Designing a minibinder against an AsnC family regulator

The target was a bacterial transcriptional regulator of the AsnC family, possibly just one domain of it.

Target sequence: MAQWTFLTNHAHVLMCVAENPNVRLRDVALQVGITERAAQRIVTELEEAGYLEREREGRRNSYRLHTAMPLRHPLDINHRVGELLAIFARPSEGTVAASTDE

Starting binder, a helical design of 91 residues: SALKKIKKLLEELIEKVKNAKPGEVKKIVKKYRKKVMKYLKGNEDAKEVYAELVGIELRYQNFEEDQRKDMMKELEKLLKLAKKFIKKEEQ

Backbone model:
Amino acid sequence: MAQWTFLTNHAHVLMCVAENPNVRLRDVALQVGITERAAQRIVTELEEAGYLEREREGRRNSYRLHTAMPLRHPLDINHRVGELLAIFARPSEGTVAASTDE
Amino acid sequence: SALKKIKKLLEELIEKVKNAKPGEVKKIVKKYRKKVMKYLKGNEDAKEVYAELVGIELRYQNFEEDQRKDMMKELEKLLKLAKKFIKKEEQ
């Protein structure tokens, strides 16, 4: 029996893409801990719902997230993807300057 | 323009939902959401309208007849938003 976690794999895929917009699907699958087929299915579902867009750039794809899109569960519906992703964002180097310097 | 196409689609959606059997509402909304999605490229206001439409789809995904009045109000509000953006674009 697999241990349960707080986030679905759709959320995990979004996190991978947010961290690296040029991530390969193989690496998404590895990071999330799922098969490439499952990762492809999730990316397709997110794309079809408008949560991400894929752009062809030669031999690589780049992904663009639509972070204004709503979370989908009724408990979460008043919040946006960008809010979810911000929980896990690495500390900003240029946007959280200490204002205590005055 | 993309926003005028979206406005027309929202008007059609409103009319279809108004008269739809409760069991058909989810499919109708999904169909029109996908149509609207086609007009988003390069237009931030269109993307905002789309995000709001997705929110409506999710809030009413288990549509019951007693929700029709509230749902129609939300759809009309979304149409007004699209019209507002069209006026802004024409300035």

The site on the target ran from Glu47 to Glu53 and through a largely loop-like stretch from His66 to Arg80. Every structure and binding effect described here was predicted by computer rather than measured. Each trial mutated the running best, which at first was the starting binder, a design that could not be placed on the target with confidence.

Trial 1. Lysine in place of Arg33, in the binder's second helix, was predicted to be deleterious. The positive charge stayed, but neither version had a reliable pose, so contacts offered no explanation. The starting binder was retained.

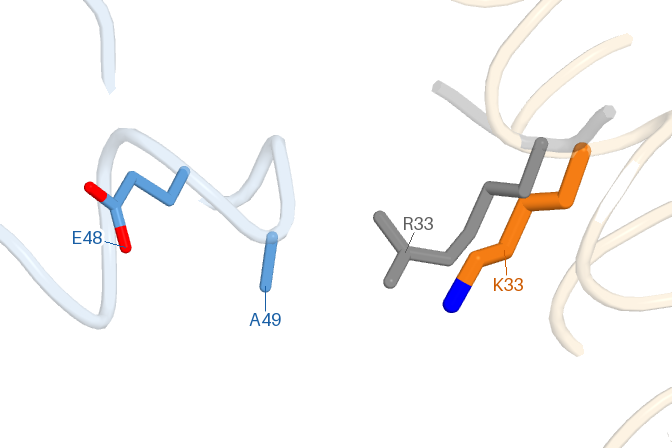
Lysine in place of Arg33 near target Glu48 and Ala49, with the old side chain gray, the new one orange and target residues blue. The close-ups each come from a single predicted structure, whose polar contacts are dashed; some don't hold up in repeat predictions, and the text doesn't count them.

Trial 2. Serine in place of Ala51 and glutamate in place of Arg59, both in the third helix, were predicted to be deleterious together. With the pose still uncertain, neither the added hydroxyl nor the reversed charge could be blamed. Both were dropped.

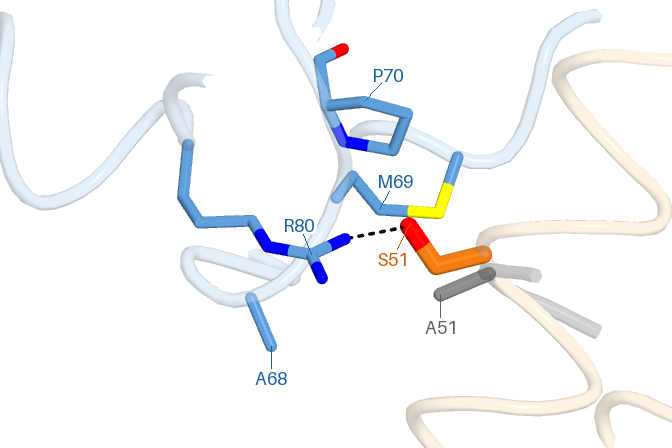
Serine in place of Ala51, with target Ala68, Met69, Pro70 and Arg80.

Trial 3. Histidine in place of Lys47, also in the third helix, was predicted to be beneficial and became part of the running best. A confident pose emerged, with the histidine lying against target His66 and hydrogen bonding to it. A compact polar ring probably suited this spot better than a long, flexible lysine.

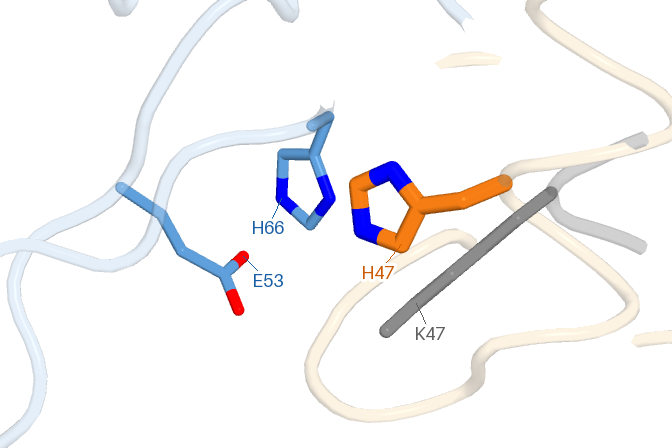
Histidine in place of Lys47, with target Glu53 and His66.

Trial 4. For glycine in place of Glu44 with isoleucine in place of Leu58, the prediction was neutral, and neither was kept. Glycine gave up a salt bridge to target Arg64, while isoleucine rested on target Arg72 and Ile77 as leucine had. Either both mattered little or their effects cancelled.

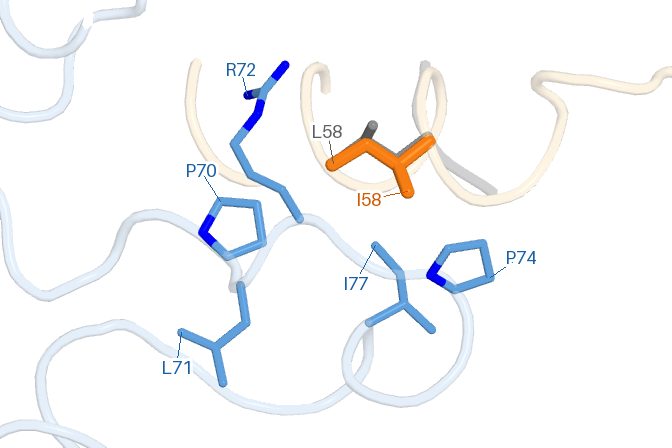
Isoleucine in place of Leu58, with target Pro70, Arg72 and Ile77.

Trial 5. Histidine in place of Gly55, in the third helix, was predicted to be beneficial and was carried forward. Glycine had only grazed target Pro70. The ring packed against target Pro70 and Ile77 and hydrogen bonded to the latter's backbone, apparently filling space that glycine had left empty.

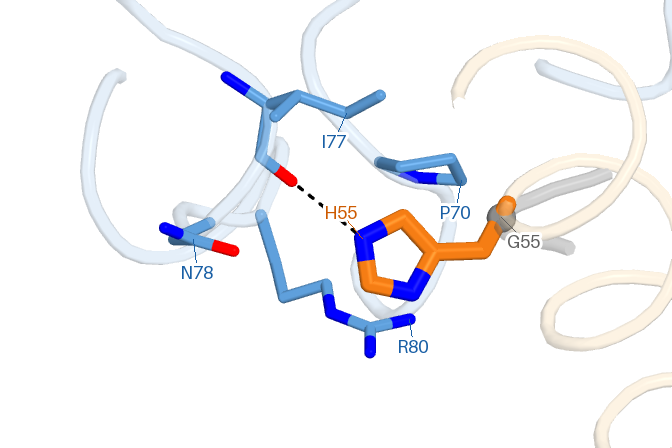
Histidine in place of Gly55, with target Pro70, Ile77, Asn78 and Arg80.

Trial 6. Proline in place of Tyr50 was predicted to be strongly deleterious and was discarded. Tyrosine had lain against target Ala49 and Met69 and hydrogen bonded to the Ala49 backbone; with proline, the confident pose vanished. Proline lacks the amide hydrogen a helix needs, so it probably distorted the third helix besides removing the aromatic ring.

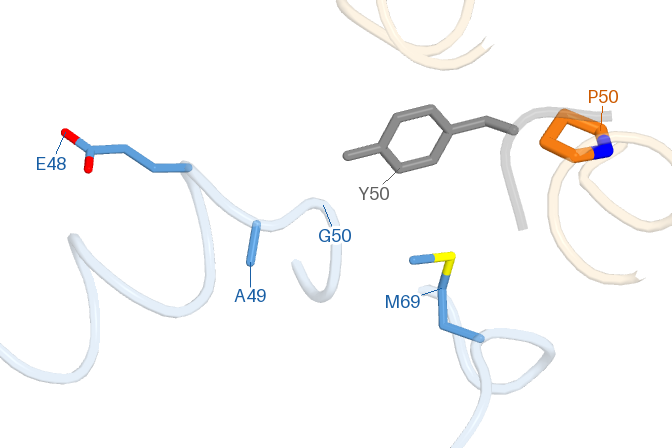
Proline in place of Tyr50, with target Ala49, Gly50 and Met69.

Trial 7. In the second helix, tyrosine in place of Met37 and alanine in place of Leu40 were predicted to be beneficial, and both were kept. Methionine had packed on target Glu48 and Ala49; tyrosine instead met target Gly50 and hydrogen bonded to the backbone of target Glu47. Neither residue at position 40 made steady contact. Binder His47 also gained a hydrogen bond to the target's Gly50 backbone and packing against its Met69, so the benefit may have been shared.

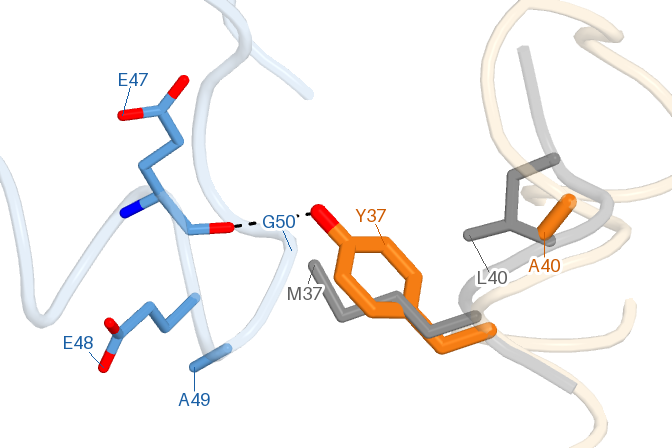
Tyrosine in place of Met37 and alanine in place of Leu40, with target Glu47 through Gly50.

Trial 8. With valine in place of Leu58, the predicted effect was deleterious, so leucine stayed. Valine still touched target Arg72 and Ile77, and binder Arg59 even gained a hydrogen bond to target Asn78. One carbon smaller than leucine or isoleucine, valine may have covered this patch less fully.

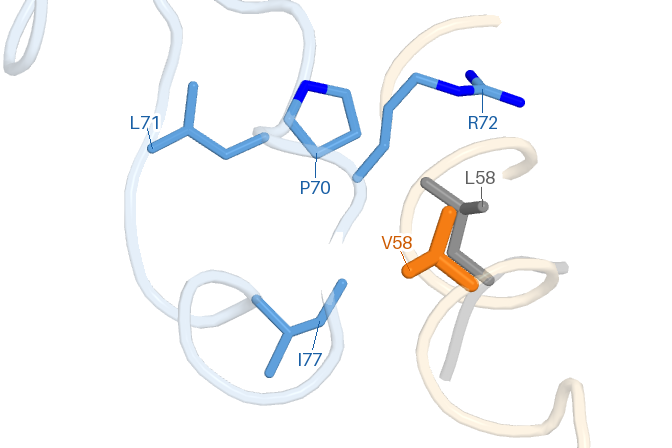
Valine in place of Leu58, with target Pro70, Arg72 and Ile77.

Trial 9. Serine in place of Lys27 and lysine in place of Tyr37 were predicted to be beneficial, giving a new running best. Position 27 stayed clear of the target. Lysine kept the hydrogen bond to the backbone of target Glu47 and shifted its packing from target Gly50 to Glu48. Its charge plausibly suited those glutamates, though neither mutation was tested alone.

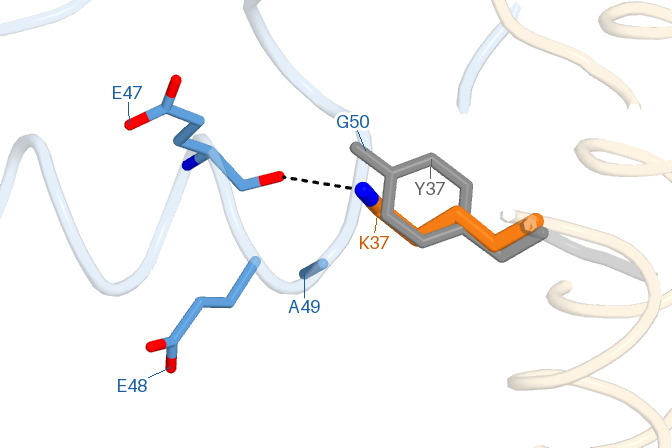
Lysine in place of Tyr37, with target Glu47 through Gly50.

Trial 10. Aspartate in place of Ser1 and lysine in place of Glu52 were predicted to be strongly deleterious and were rejected. The first residue made no steady contact either way, but lysine removed a salt bridge to target Arg80 and might have been repelled by that arginine. Binder Glu44 also lost its bridge to target Arg64, and binder His55 a hydrogen bond it had formed to Arg80.

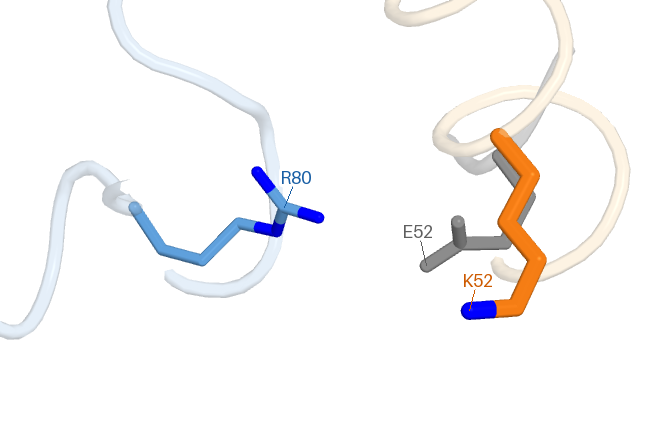
Lysine in place of Glu52, with target Arg80.

Trial 11. Arginine in place of Lys37 with isoleucine in place of Glu52 drew a deleterious prediction and went no further. Arginine kept the backbone hydrogen bond and added a salt bridge to target Glu53. Isoleucine, however, could not pair with target Arg80, and the same links from binder Glu44 and His55 disappeared again. Those losses may have outweighed the gain.

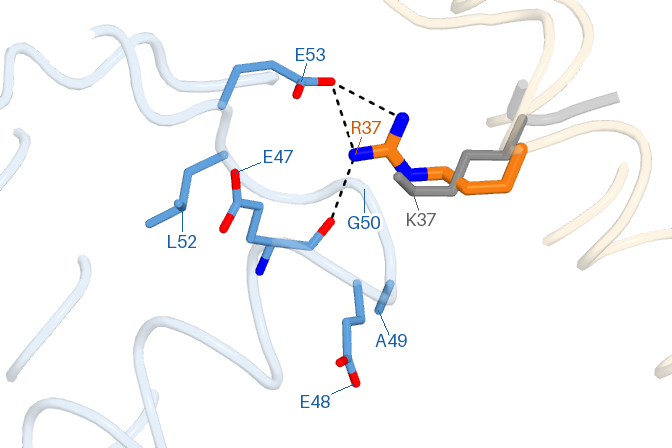
Arginine in place of Lys37, with target Glu47, Gly50 and Glu53.

Trial 12. Phenylalanine in place of Lys37 and methionine in place of Leu58 were predicted to be deleterious and were set aside. Methionine preserved leucine's contacts. Phenylalanine packed on target Glu48 and Gly50 but had no side-chain donor for the backbone of target Glu47, a possible reason for the decline.

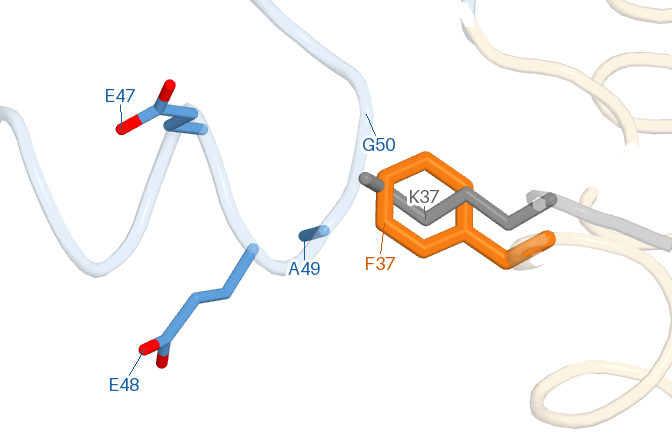
Phenylalanine in place of Lys37, with target Glu47, Glu48 and Gly50.

Trial 13. Glutamate in place of His47 and glutamine in place of Arg59 were predicted to be strongly deleterious, leaving the running best unchanged. Histidine's contacts with target Gly50, His66 and Met69 were lost. The glutamate bridged to target Arg64, which binder Glu44 released, but sat near the like charge of target Glu53. Binder His55 again lost its bond to target Arg80. Position 59 only brushed the target either way, making position 47 the likelier cause.

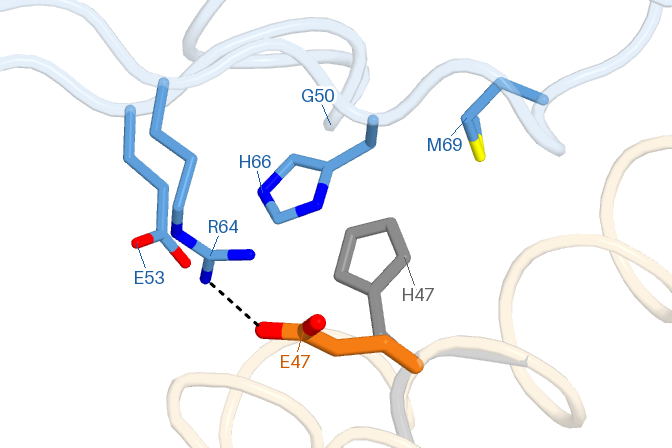
Glutamate in place of His47, with target Gly50, Glu53, Arg64, His66 and Met69.

Trial 14. Lysine in place of binder Glu48 and lysine in place of Arg59 were predicted to be beneficial, and both joined the running best. The contacts did not explain why. Position 48 had no steady partner, position 59 moved from grazing target Asn78 to grazing Ile77, and binder His55 lost its bond to target Arg80.

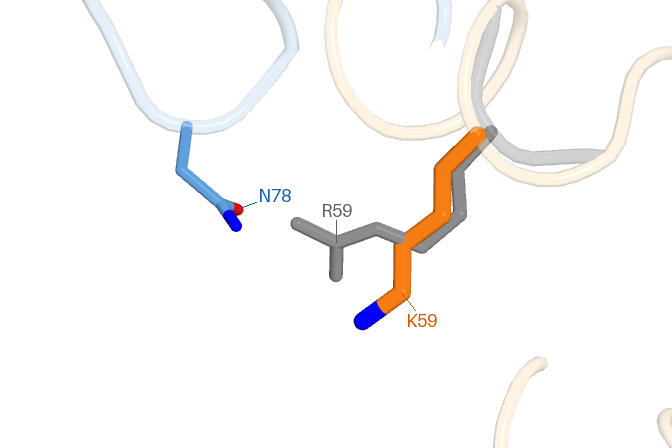
Lysine in place of Arg59, with target Asn78.

Trial 15. For asparagine in place of Glu52 and histidine in place of Gln61, the prediction was deleterious, and neither was adopted. Position 61, in a loop, remained only lightly in contact. Asparagine reduced the salt bridge with target Arg80 to a hydrogen bond, suggesting that the negative charge itself mattered.

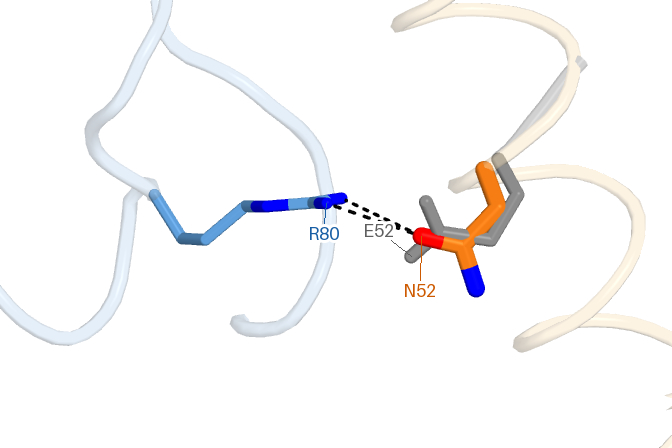
Asparagine in place of Glu52, with target Arg80.

Trial 16. Arginine in place of Lys37 and tryptophan in place of His47 were predicted to be deleterious and were abandoned. Arginine hydrogen bonded to the backbones of target Glu47 and Glu48. Tryptophan packed on target Gly50, Glu53 and His66 and bonded to Glu53, but lost histidine's hold on Met69 and the Gly50 backbone. The larger side chains perhaps fitted less well.

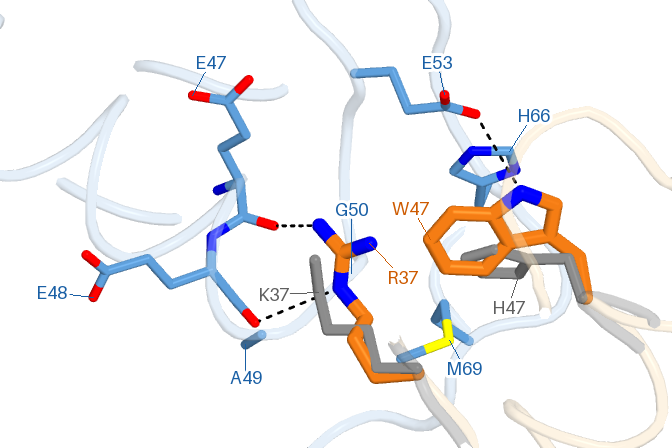
Tryptophan in place of His47 and arginine in place of Lys37, with target Glu47, Glu48, Gly50, Glu53, His66 and Met69.

Trial 17. Phenylalanine in place of Tyr50 was predicted to be neutral, so tyrosine remained. The hydrogen bond to the backbone of target Ala49 went, while the ring stayed on target Met69 and shifted from Ala49 to Gly50. The hydroxyl therefore seemed dispensable.

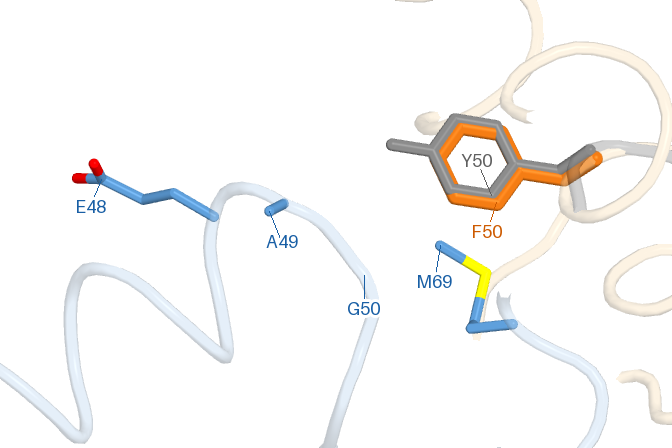
Phenylalanine in place of Tyr50, with target Ala49, Gly50 and Met69.

Trial 18. Asparagine in place of Lys41 with tyrosine in place of His55 was predicted to be neutral and was not kept. Loop position 41 skimmed target Glu53 in both versions. Tyrosine preserved the packing on target Pro70 and Ile77 while hydrogen bonding to Asn78 instead of the Ile77 backbone, suggesting that either polar ring could serve.

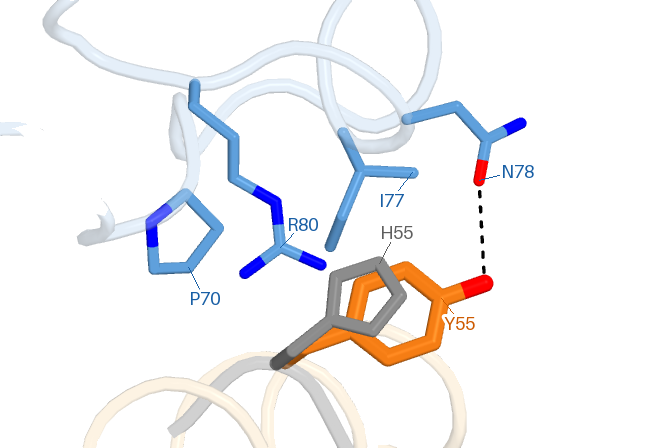
Tyrosine in place of His55, with target Pro70, Ile77 and Asn78.

The best design overall came from trial 14. It carried Ser27, Lys37, Ala40, His47, Lys48, His55 and Lys59, had a confidently modelled interface, and was predicted to bind far better than the start.

Final sequence: SALKKIKKLLEELIEKVKNAKPGEVKSIVKKYRKKVKKYAKGNEDAHKVYAELVHIELKYQNFEEDQRKDMMKELEKLLKLAKKFIKKEEQ

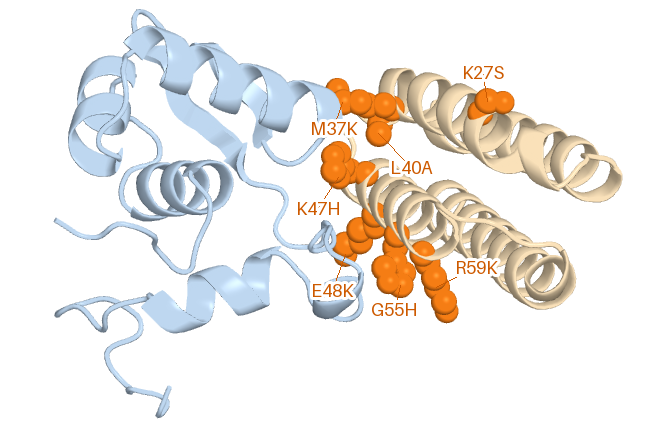
The final complex, with the target pale blue, the binder pale orange and side chains that differ from the start as orange spheres.

The predictions favored a binder whose third helix lay along the target's loop residues. Binder position 47 did best with histidine, which met target His66, Met69 and the Gly50 backbone. An aromatic ring at position 50 covered target Met69, joined by binder Ala51 and Val54, although Val54 was never varied. A polar ring at 55 sat on target Pro70 and Ile77, and a leucine-sized side chain at 58 on target Arg72 and Ile77.

Around this core, the predictions favored glutamate at binder position 52, paired with target Arg80, and a hydrogen bond donor at 37, preferably lysine, reaching the backbone of target Glu47. They argued against proline at 50 and valine at 58 and, from paired mutations only, against removing or reversing the charge at 52, glutamate or tryptophan at 47, and arginine or phenylalanine at 37.